Target, nucleoside 2-deoxyribosyltransferase from Candidatus Saccharibacteria: MQANYSNQPLHHPTPGQPAIFLAGPTPRFDVASQQLISASWRPEAVRIFAALGYEGIVYAPENHDASPQRELDLLKQARWEWEALDAATVVLFWVPRVIDRSLPTLGMPAFTTNVEFGFHIGKNPAKVIYGHPESAPKTRYLDALYTEHTGRQPGKTLEETITQAIACARALQAQDN

Starting antibody Fv: VH: QVQLVQSGAEVKKPGSSVKVSCKASGGNFRNDAISWVRQAPGQGLEWMGWIFVRTGNTNYAQKFQGRVIITADESSNTAYMELNSLKSEDTAVYYCAKYDFWRRLLDDNEDLSDIEIWGQGTMVTVSS VL: DIVLTQTPLSLPVSLGDQASISCRSSQSLQDGDGVNYLHWYLQKPGQSPKLLIYKASNRISGVPDRFSGSGSGTDFTLKISRVEAEDLGVYFCSQDSISYPITFGAGTKLELK

Predicted starting complex, target first:
Amino acid sequence: MQANYSNQPLHHPTPGQPAIFLAGPTPRFDVASQQLISASWRPEAVRIFAALGYEGIVYAPENHDASPQRELDLLKQARWEWEALDAATVVLFWVPRVIDRSLPTLGMPAFTTNVEFGFHIGKNPAKVIYGHPESAPKTRYLDALYTEHTGRQPGKTLEETITQAIACARALQAQDN
Amino acid sequence: QVQLVQSGAEVKKPGSSVKVSCKASGGNFRNDAISWVRQAPGQGLEWMGWIFVRTGNTNYAQKFQGRVIITADESSNTAYMELNSLKSEDTAVYYCAKYDFWRRLLDDNEDLSDIEIWGQGTMVTVSS
Amino acid sequence: DIVLTQTPLSLPVSLGDQASISCRSSQSLQDGDGVNYLHWYLQKPGQSPKLLIYKASNRISGVPDRFSGSGSGTDFTLKISRVEAEDLGVYFCSQDSISYPITFGAGTKLELK
């Protein structure tokens, strides 16, 4: 298993090597203090991929060390993500949304993730794997789009969603042969 | 307004297949999700799977995976359920049901009288 | 799969009695917005099931107000305030939580003493 972060050069898959892109909310930091407001779910995802024996690439659009992104190079970051998405066999959406008015920025609202999900489910639903914890609010529209356009049910844990993504990647590569 | 009319009762031998039809009238068939549910004599209800007519995507209960095929024909407003390799334990009434997937999820509850409509049922008897 | 356990399995009543039927789920049916994906059906002899209560507490149009649903999470109740002859039959609970296959309770037969 090979984790590739957006602050590193993009690793291109070799023929037959699967690649899974981890879509979803990114960690949030307080601008003034640089303190963490909401942690990334992707470190746990990487551990689960390793524990399941996955032998492909995992694309993580965040810094390897979980540090805040300070560089305002929107084109460089967007280009890395575009190339990673083009190379990916599967785009995995994990939506651990939290909407809590007592937290800075509502906690983990994942508003941009909704737009990205809608784009990918409309463009290439076969490559989309999606899940969220049962406690996540405001997921019903995503659930409906996913189920109707893929026939799949949303994953209810991160491990289940990753298991589905690995299976999906293998199935899609078998079709190409 | 919406009605689902199923094909008639069938008697089948073990090892054969059955294909039950479910014809919709009223509404817009392309927008429907069609669910199939069976009920053995004197027993409860068992969901078999569904089809989303617009996309053709299906989802089957694990128990029936590999034996059931659910299809839809938009030109005739008809959904079908085919069950293969029949056994005596497959003797049951088979129901189709219109499942208004989007209205159930998006909390549009102004008129719920047609949110779920069932066919009359089709008795399938499997006997040697 | 989500298991729904109904109690009682048989409920003998006299007309005019109050009836109460319980459905317990093996896991929560409530989503992150507080919506409970638990539904109630009545099946009369020789008929297909008919949906009565939708999302725990919402009566379908045409269902009399003597029917009420309540509960959340794992514990749900259907009540009939004054049983009439047309209410006799088998009551099922059902769940359609999006991440699970649809399942049904075993049923409760409401019958005259």

The site is the target's R140–T150 helix and its flanking loops. The heavy chain (HC) mostly covers the E148 end, while the light chain (LC) reaches E134–R140 and Q153–K156. Antibody residues carry an HC or LC label and are numbered sequentially along each chain; unlabelled residues are the target's.

All structures and binding effects here are computed, not measured. Each candidate is built on and compared with the template, meaning the best design so far.

## Candidate 1

By the model's reckoning, HC N59V + LC D31F binds more weakly than the template. HC N59 in CDR-H2 hydrogen-bonds to the G151 backbone, which a valine side chain cannot do, while LC D31 only grazes E134 and R140. The candidate has no reliable pose, so the lost bond is just a plausible cause.

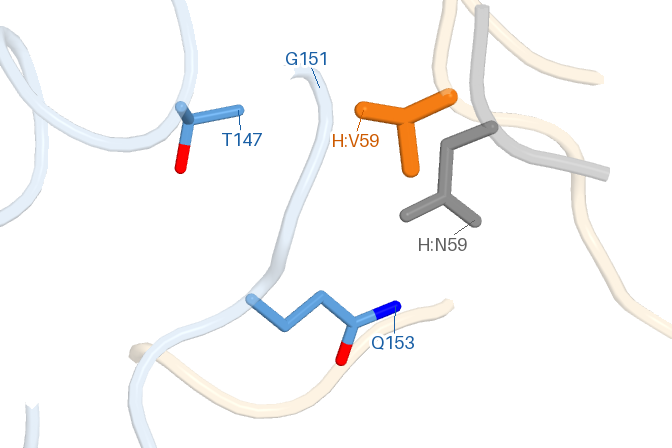
HC N59V near T147, G151 and Q153, with the old side chain gray, the new one orange and target residues blue. Throughout, dashed lines are the polar contacts of just the one model drawn; the description keeps to bonds found in a majority of the models.

## Candidate 2

For HC W102R + LC S97K, the predicted binding verdict is strongly favorable. In CDR-H3, HC W102 lies against Y141, A144, L145 and E148, hydrogen-bonding to the last. Arginine keeps the Y141 contact and forms a salt bridge with E148. In CDR-L3, LC S97 has no steady partner, but lysine pairs with E134 and bonds to R140 through its backbone.

The pose shifts, bringing LC Y37 and LC D96 onto R140 as HC L105 loses its bond there. Matching two glutamates with positive charges probably helps, though I can't divide the credit. This becomes the template.

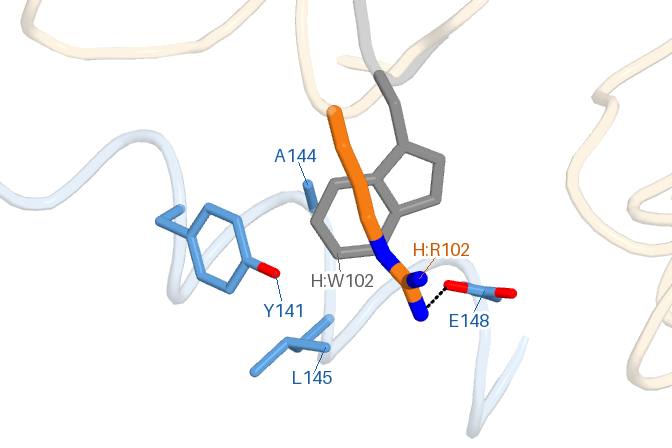
HC W102R beside Y141, A144, L145 and E148.

## Candidate 3

Predicted affinity drops sharply following HC N57D + LC D31A. HC N57 hydrogen-bonds to the backbone of E148 and H149. Aspartate lacks the amide donor and brings negative charge toward the helix end, where carbonyls may repel it. LC D31 only brushes E134, so I suspect the HC substitution, but there is no dependable pose to check.

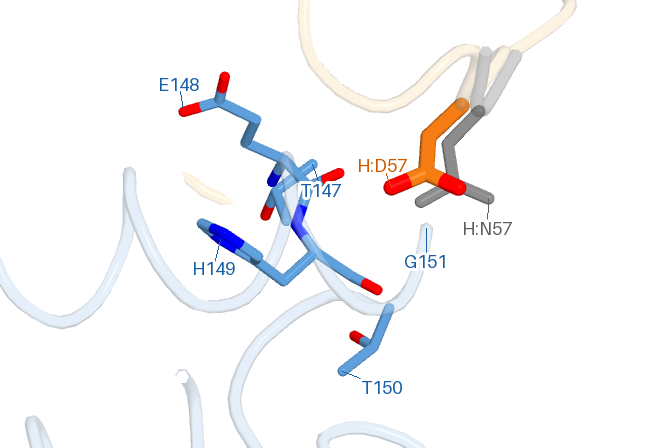
HC N57D, laid onto the template's pose, with target residues T147 through G151.

## Candidate 4

For HC T55S + HC R102F, we'd expect much weaker binding than the template's. HC T55 bonds to the E148 backbone and rests against E148 and H149; serine keeps the hydroxyl but loses the methyl. Phenylalanine cannot reproduce the HC R102 salt bridge. Both could loosen the hold on E148, although the model cannot place this candidate with confidence.

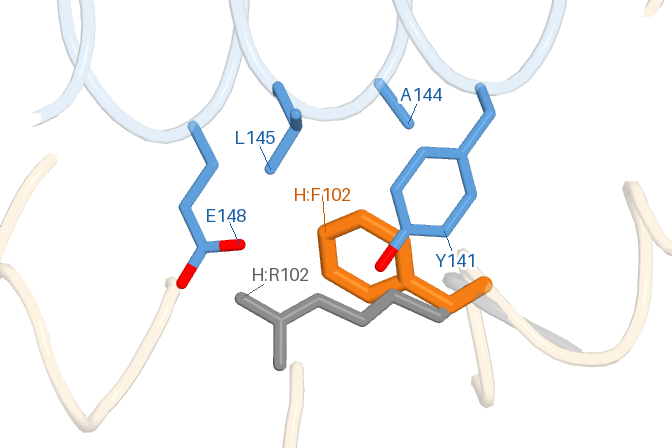
HC R102F with Y141, A144, L145 and E148.

## Candidate 5

As a result of HC N57S + LC Y37W, predicted affinity is gained. HC S57 keeps the bond to the E148 backbone but gives up H149 and G151. In CDR-L1, LC W37 lies against R140 as the tyrosine did, and its larger ring may suit the flat guanidinium better.

LC D33 gains a salt bridge to R140, while LC D96 and LC K97 lose their backbone bonds to it. These mixed changes don't clearly explain the gain. Both substitutions carry forward.

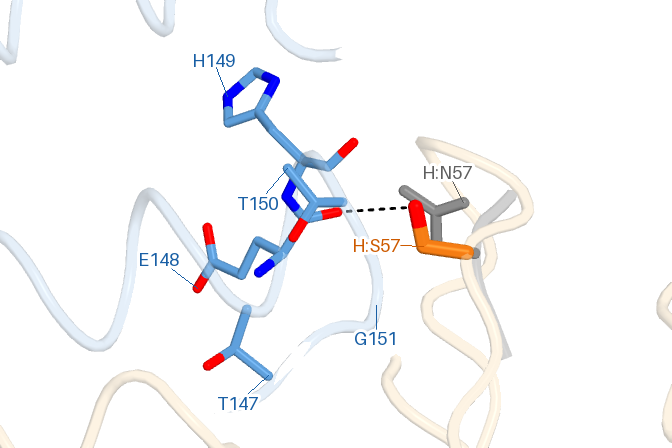
HC N57S alongside target residues T147 through G151.

## Candidate 6

The model makes LC I98L + LC Y100L a far weaker binder than the template. LC I98 sits against D143 and P154, whereas leucine only skims R140 and Q153. LC Y100 hydrogen-bonds to E134 and contacts K156, but its replacement has no hydroxyl and meets only Q153. LC S99 also loses P154 and K156, suggesting that CDR-L3 loses much of its grip.

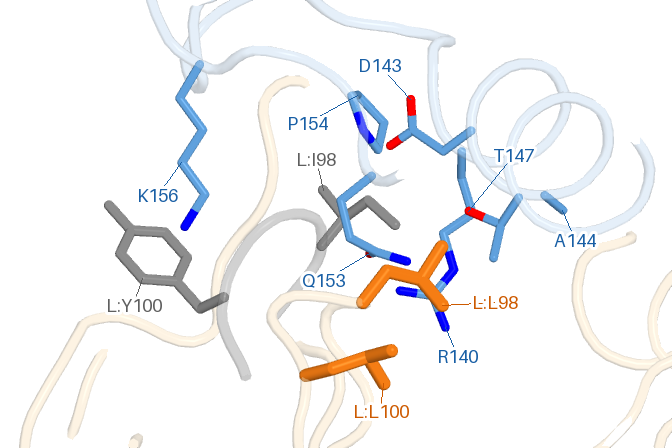
LC I98L + LC Y100L amid R140, D143, A144, T147, Q153, P154 and K156.

## Candidate 7

Looking at HC R102S + LC I98L, the computed verdict is strongly unfavorable. Serine is too short and uncharged to replace the HC R102 salt bridge with E148. Leucine branches differently from LC I98 and may fit D143 and P154 less well. No trustworthy pose emerges, and either substitution could be responsible.

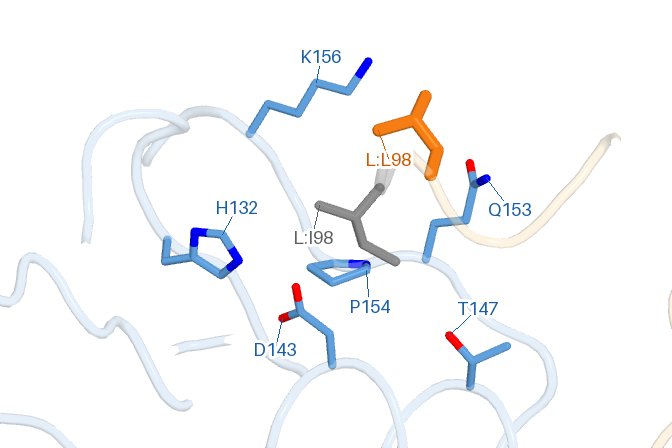
LC I98L near H132, D143, T147, Q153, P154 and K156.

## Candidate 8

Modelled affinity decreases following HC T55N + HC R104Y. HC N55 bonds to the backbone of E148 and H149 but lacks threonine's packing against them. HC S57 loses its E148 bond, while HC R54 gains a salt bridge there. HC Y104 keeps arginine's backbone bond to R140. Lost packing may outweigh the new polar contacts, but the cause is unclear.

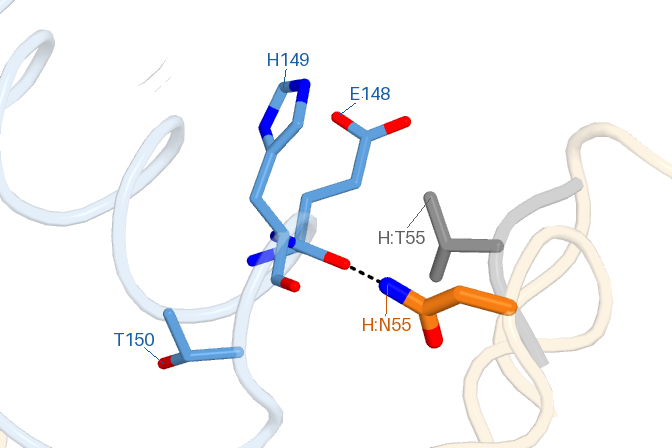
HC T55N beside E148, H149 and T150.

## Candidate 9

We'd expect HC F52D + LC Y100H to bind far less well than the template. HC F52 covers T147 and E148, so aspartate removes a ring and puts acid next to acid. Histidine is shorter than LC Y100 and may not reach E134. Both are inferences, since the candidate's pose is uncertain.

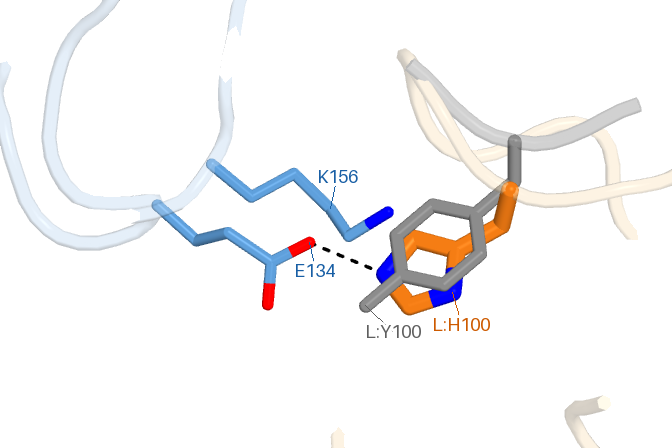
LC Y100H with E134 and K156.

## Candidate 10

With HC W50T + HC L105F, much predicted affinity is lost. HC W50 only grazes T147 and Q153, and threonine makes no lasting contact. HC F105 keeps leucine's contact with R140 but trades Y141 for A144.

Despite some new contacts elsewhere, HC F52 loses T147, HC N59 its G151 bond and LC D33 its R140 salt bridge. Perhaps the tryptophan supports its neighbors, or the new ring displaces them.

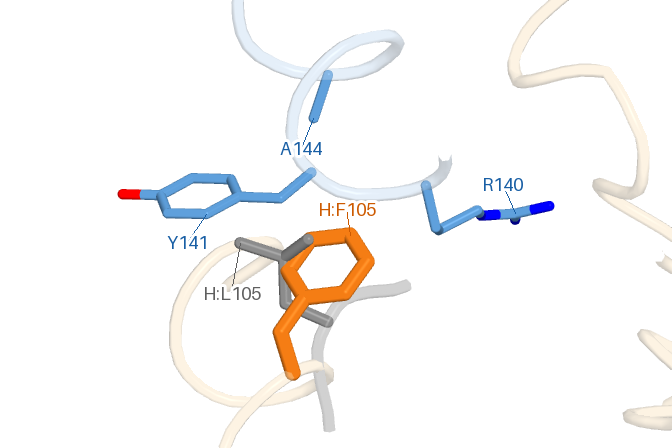
HC L105F against R140, Y141 and A144.

## Candidate 11

By the model's estimate, HC R102S + LC G32T is a much weaker binder than the template. Serine again removes the charge facing E148. LC G32 in CDR-L1 bonds backbone to backbone with E134, a close approach that branched threonine could obstruct. Without a credible pose, I can't separate the two.

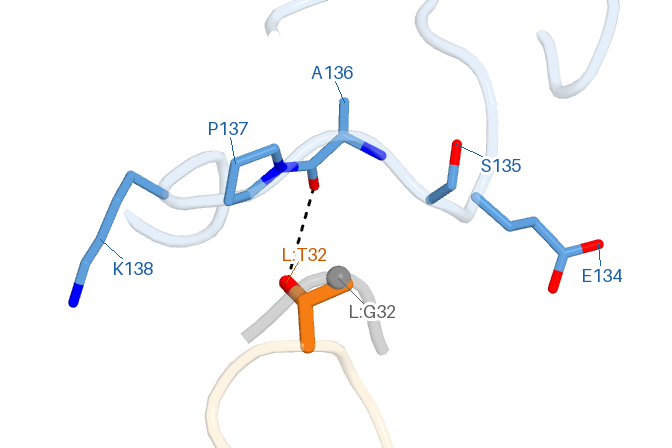
LC G32T beside the target loop from E134 to K138.

## Candidate 12

The predicted verdict on LC G32L + LC S99L is heavily unfavorable. Leucine adds bulk where LC G32 meets the E134 backbone. LC S99 bonds to Q153 and the P154 backbone and touches K156, and leucine removes its hydroxyl. The model finds no convincing pose to show which matters.

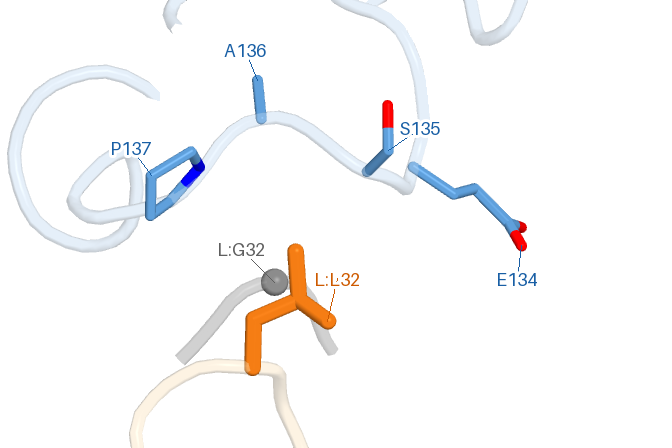
LC G32L next to E134, S135, A136 and P137.

## Candidate 13

Following LC G32L + LC Y100R, computed affinity falls steeply. Arginine could in principle pair with E134, but it gives up the LC Y100 ring and brings positive charge near K156. The pose is again unresolved. Every LC G32 replacement fares badly, which hints at a need for glycine, though none is tested alone.

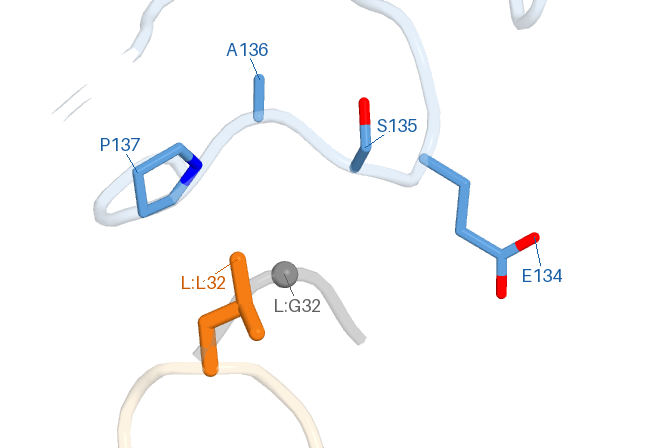
LC G32L facing target residues E134 through P137.

## Candidate 14

For HC T55S + HC R102F, now on the newer template, we'd again expect far weaker binding. This time the contacts can be read. HC S55 loses threonine's backbone bond and only brushes E148, T150 and G151. HC F102 lies against Y141, A144 and E148 with no salt bridge. The added nonpolar contact apparently cannot make up for the weaker hold on E148.

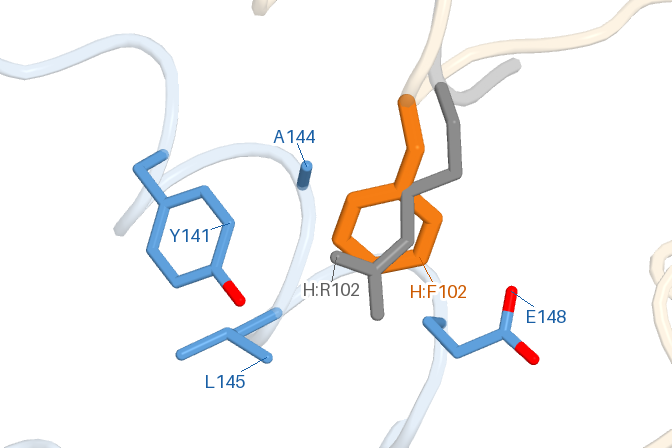
HC R102F among Y141, A144, L145 and E148.

## Candidate 15

As a result of LC I98F + LC S99L, the model predicts a gain in affinity. The pose shifts and CDR-L3 changes partners. LC F98 leaves isoleucine's spot by D143 and P154 to lie against E134 and K156, with a backbone bond to Q153. LC L99 gives up serine's hydrogen bonds and settles on R140, D143 and A144.

LC D96 gains a salt bridge and backbone bond to R140, while LC D33 loses its bridge there and LC K55 no longer sits near that like charge. The nonpolar pair may fit this rearranged interface better, so LC S99L seems to depend on context. Both substitutions are kept.

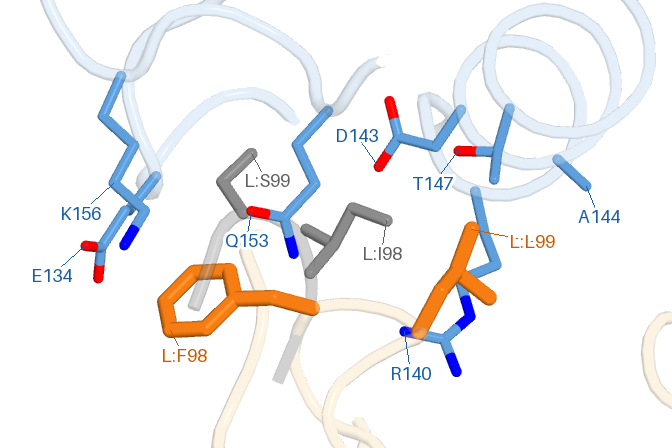
LC I98F + LC S99L with E134, R140, D143, A144, T147, Q153 and K156.

## The final design and what the target wants

Candidate 15 is the best overall: VH: QVQLVQSGAEVKKPGSSVKVSCKASGGNFRNDAISWVRQAPGQGLEWMGWIFVRTGSTNYAQKFQGRVIITADESSNTAYMELNSLKSEDTAVYYCAKYDFRRRLLDDNEDLSDIEIWGQGTMVTVSS VL: DIVLTQTPLSLPVSLGDQASISCRSSQSLQDGDGVNWLHWYLQKPGQSPKLLIYKASNRISGVPDRFSGSGSGTDFTLKISRVEAEDLGVYFCSQDKFLYPITFGAGTKLELK

It carries HC N57S + HC W102R + LC Y37W + LC S97K + LC I98F + LC S99L. Its modelled interface is confident, and it is predicted to bind far better than the starting antibody.

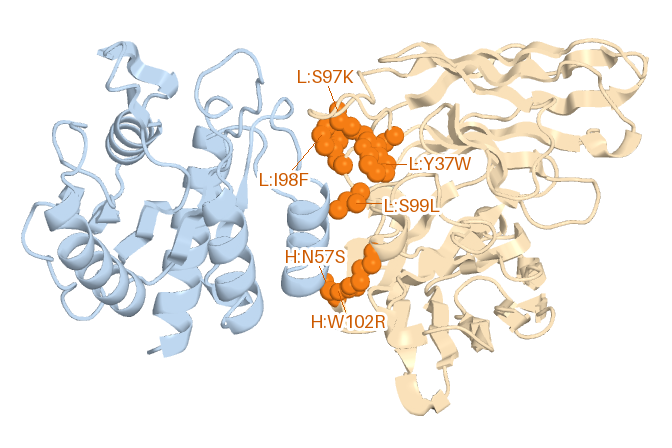
The final complex, with the target pale blue, the antibody pale orange and substituted side chains as orange spheres.

The predictions favor positive charges opposite the target's glutamates: HC R102 for E148 and LC K97 for E134. Around the helix end, they favor the HC F52 ring on T147 and E148, with neutral hydrogen-bonding side chains at HC T55, HC S57 and HC N59 reaching the target backbone.

R140 is best served by an aromatic face at LC W37, an acid at LC D96 and aliphatic contact from HC L105 and LC L99. On the flanking loops, the favored arrangement has LC D33 pairing with K138, LC G32 close against E134, and rings at LC F98 and LC Y100 covering K156 and Q153.

The predictions argue against acids at HC 52 or HC 57, bulk at LC 32, leucine at LC 98, and replacing HC W50, HC T55, HC R102 or LC Y100. Since every substitution comes with a partner, these preferences are firmer for the combinations than for any single position.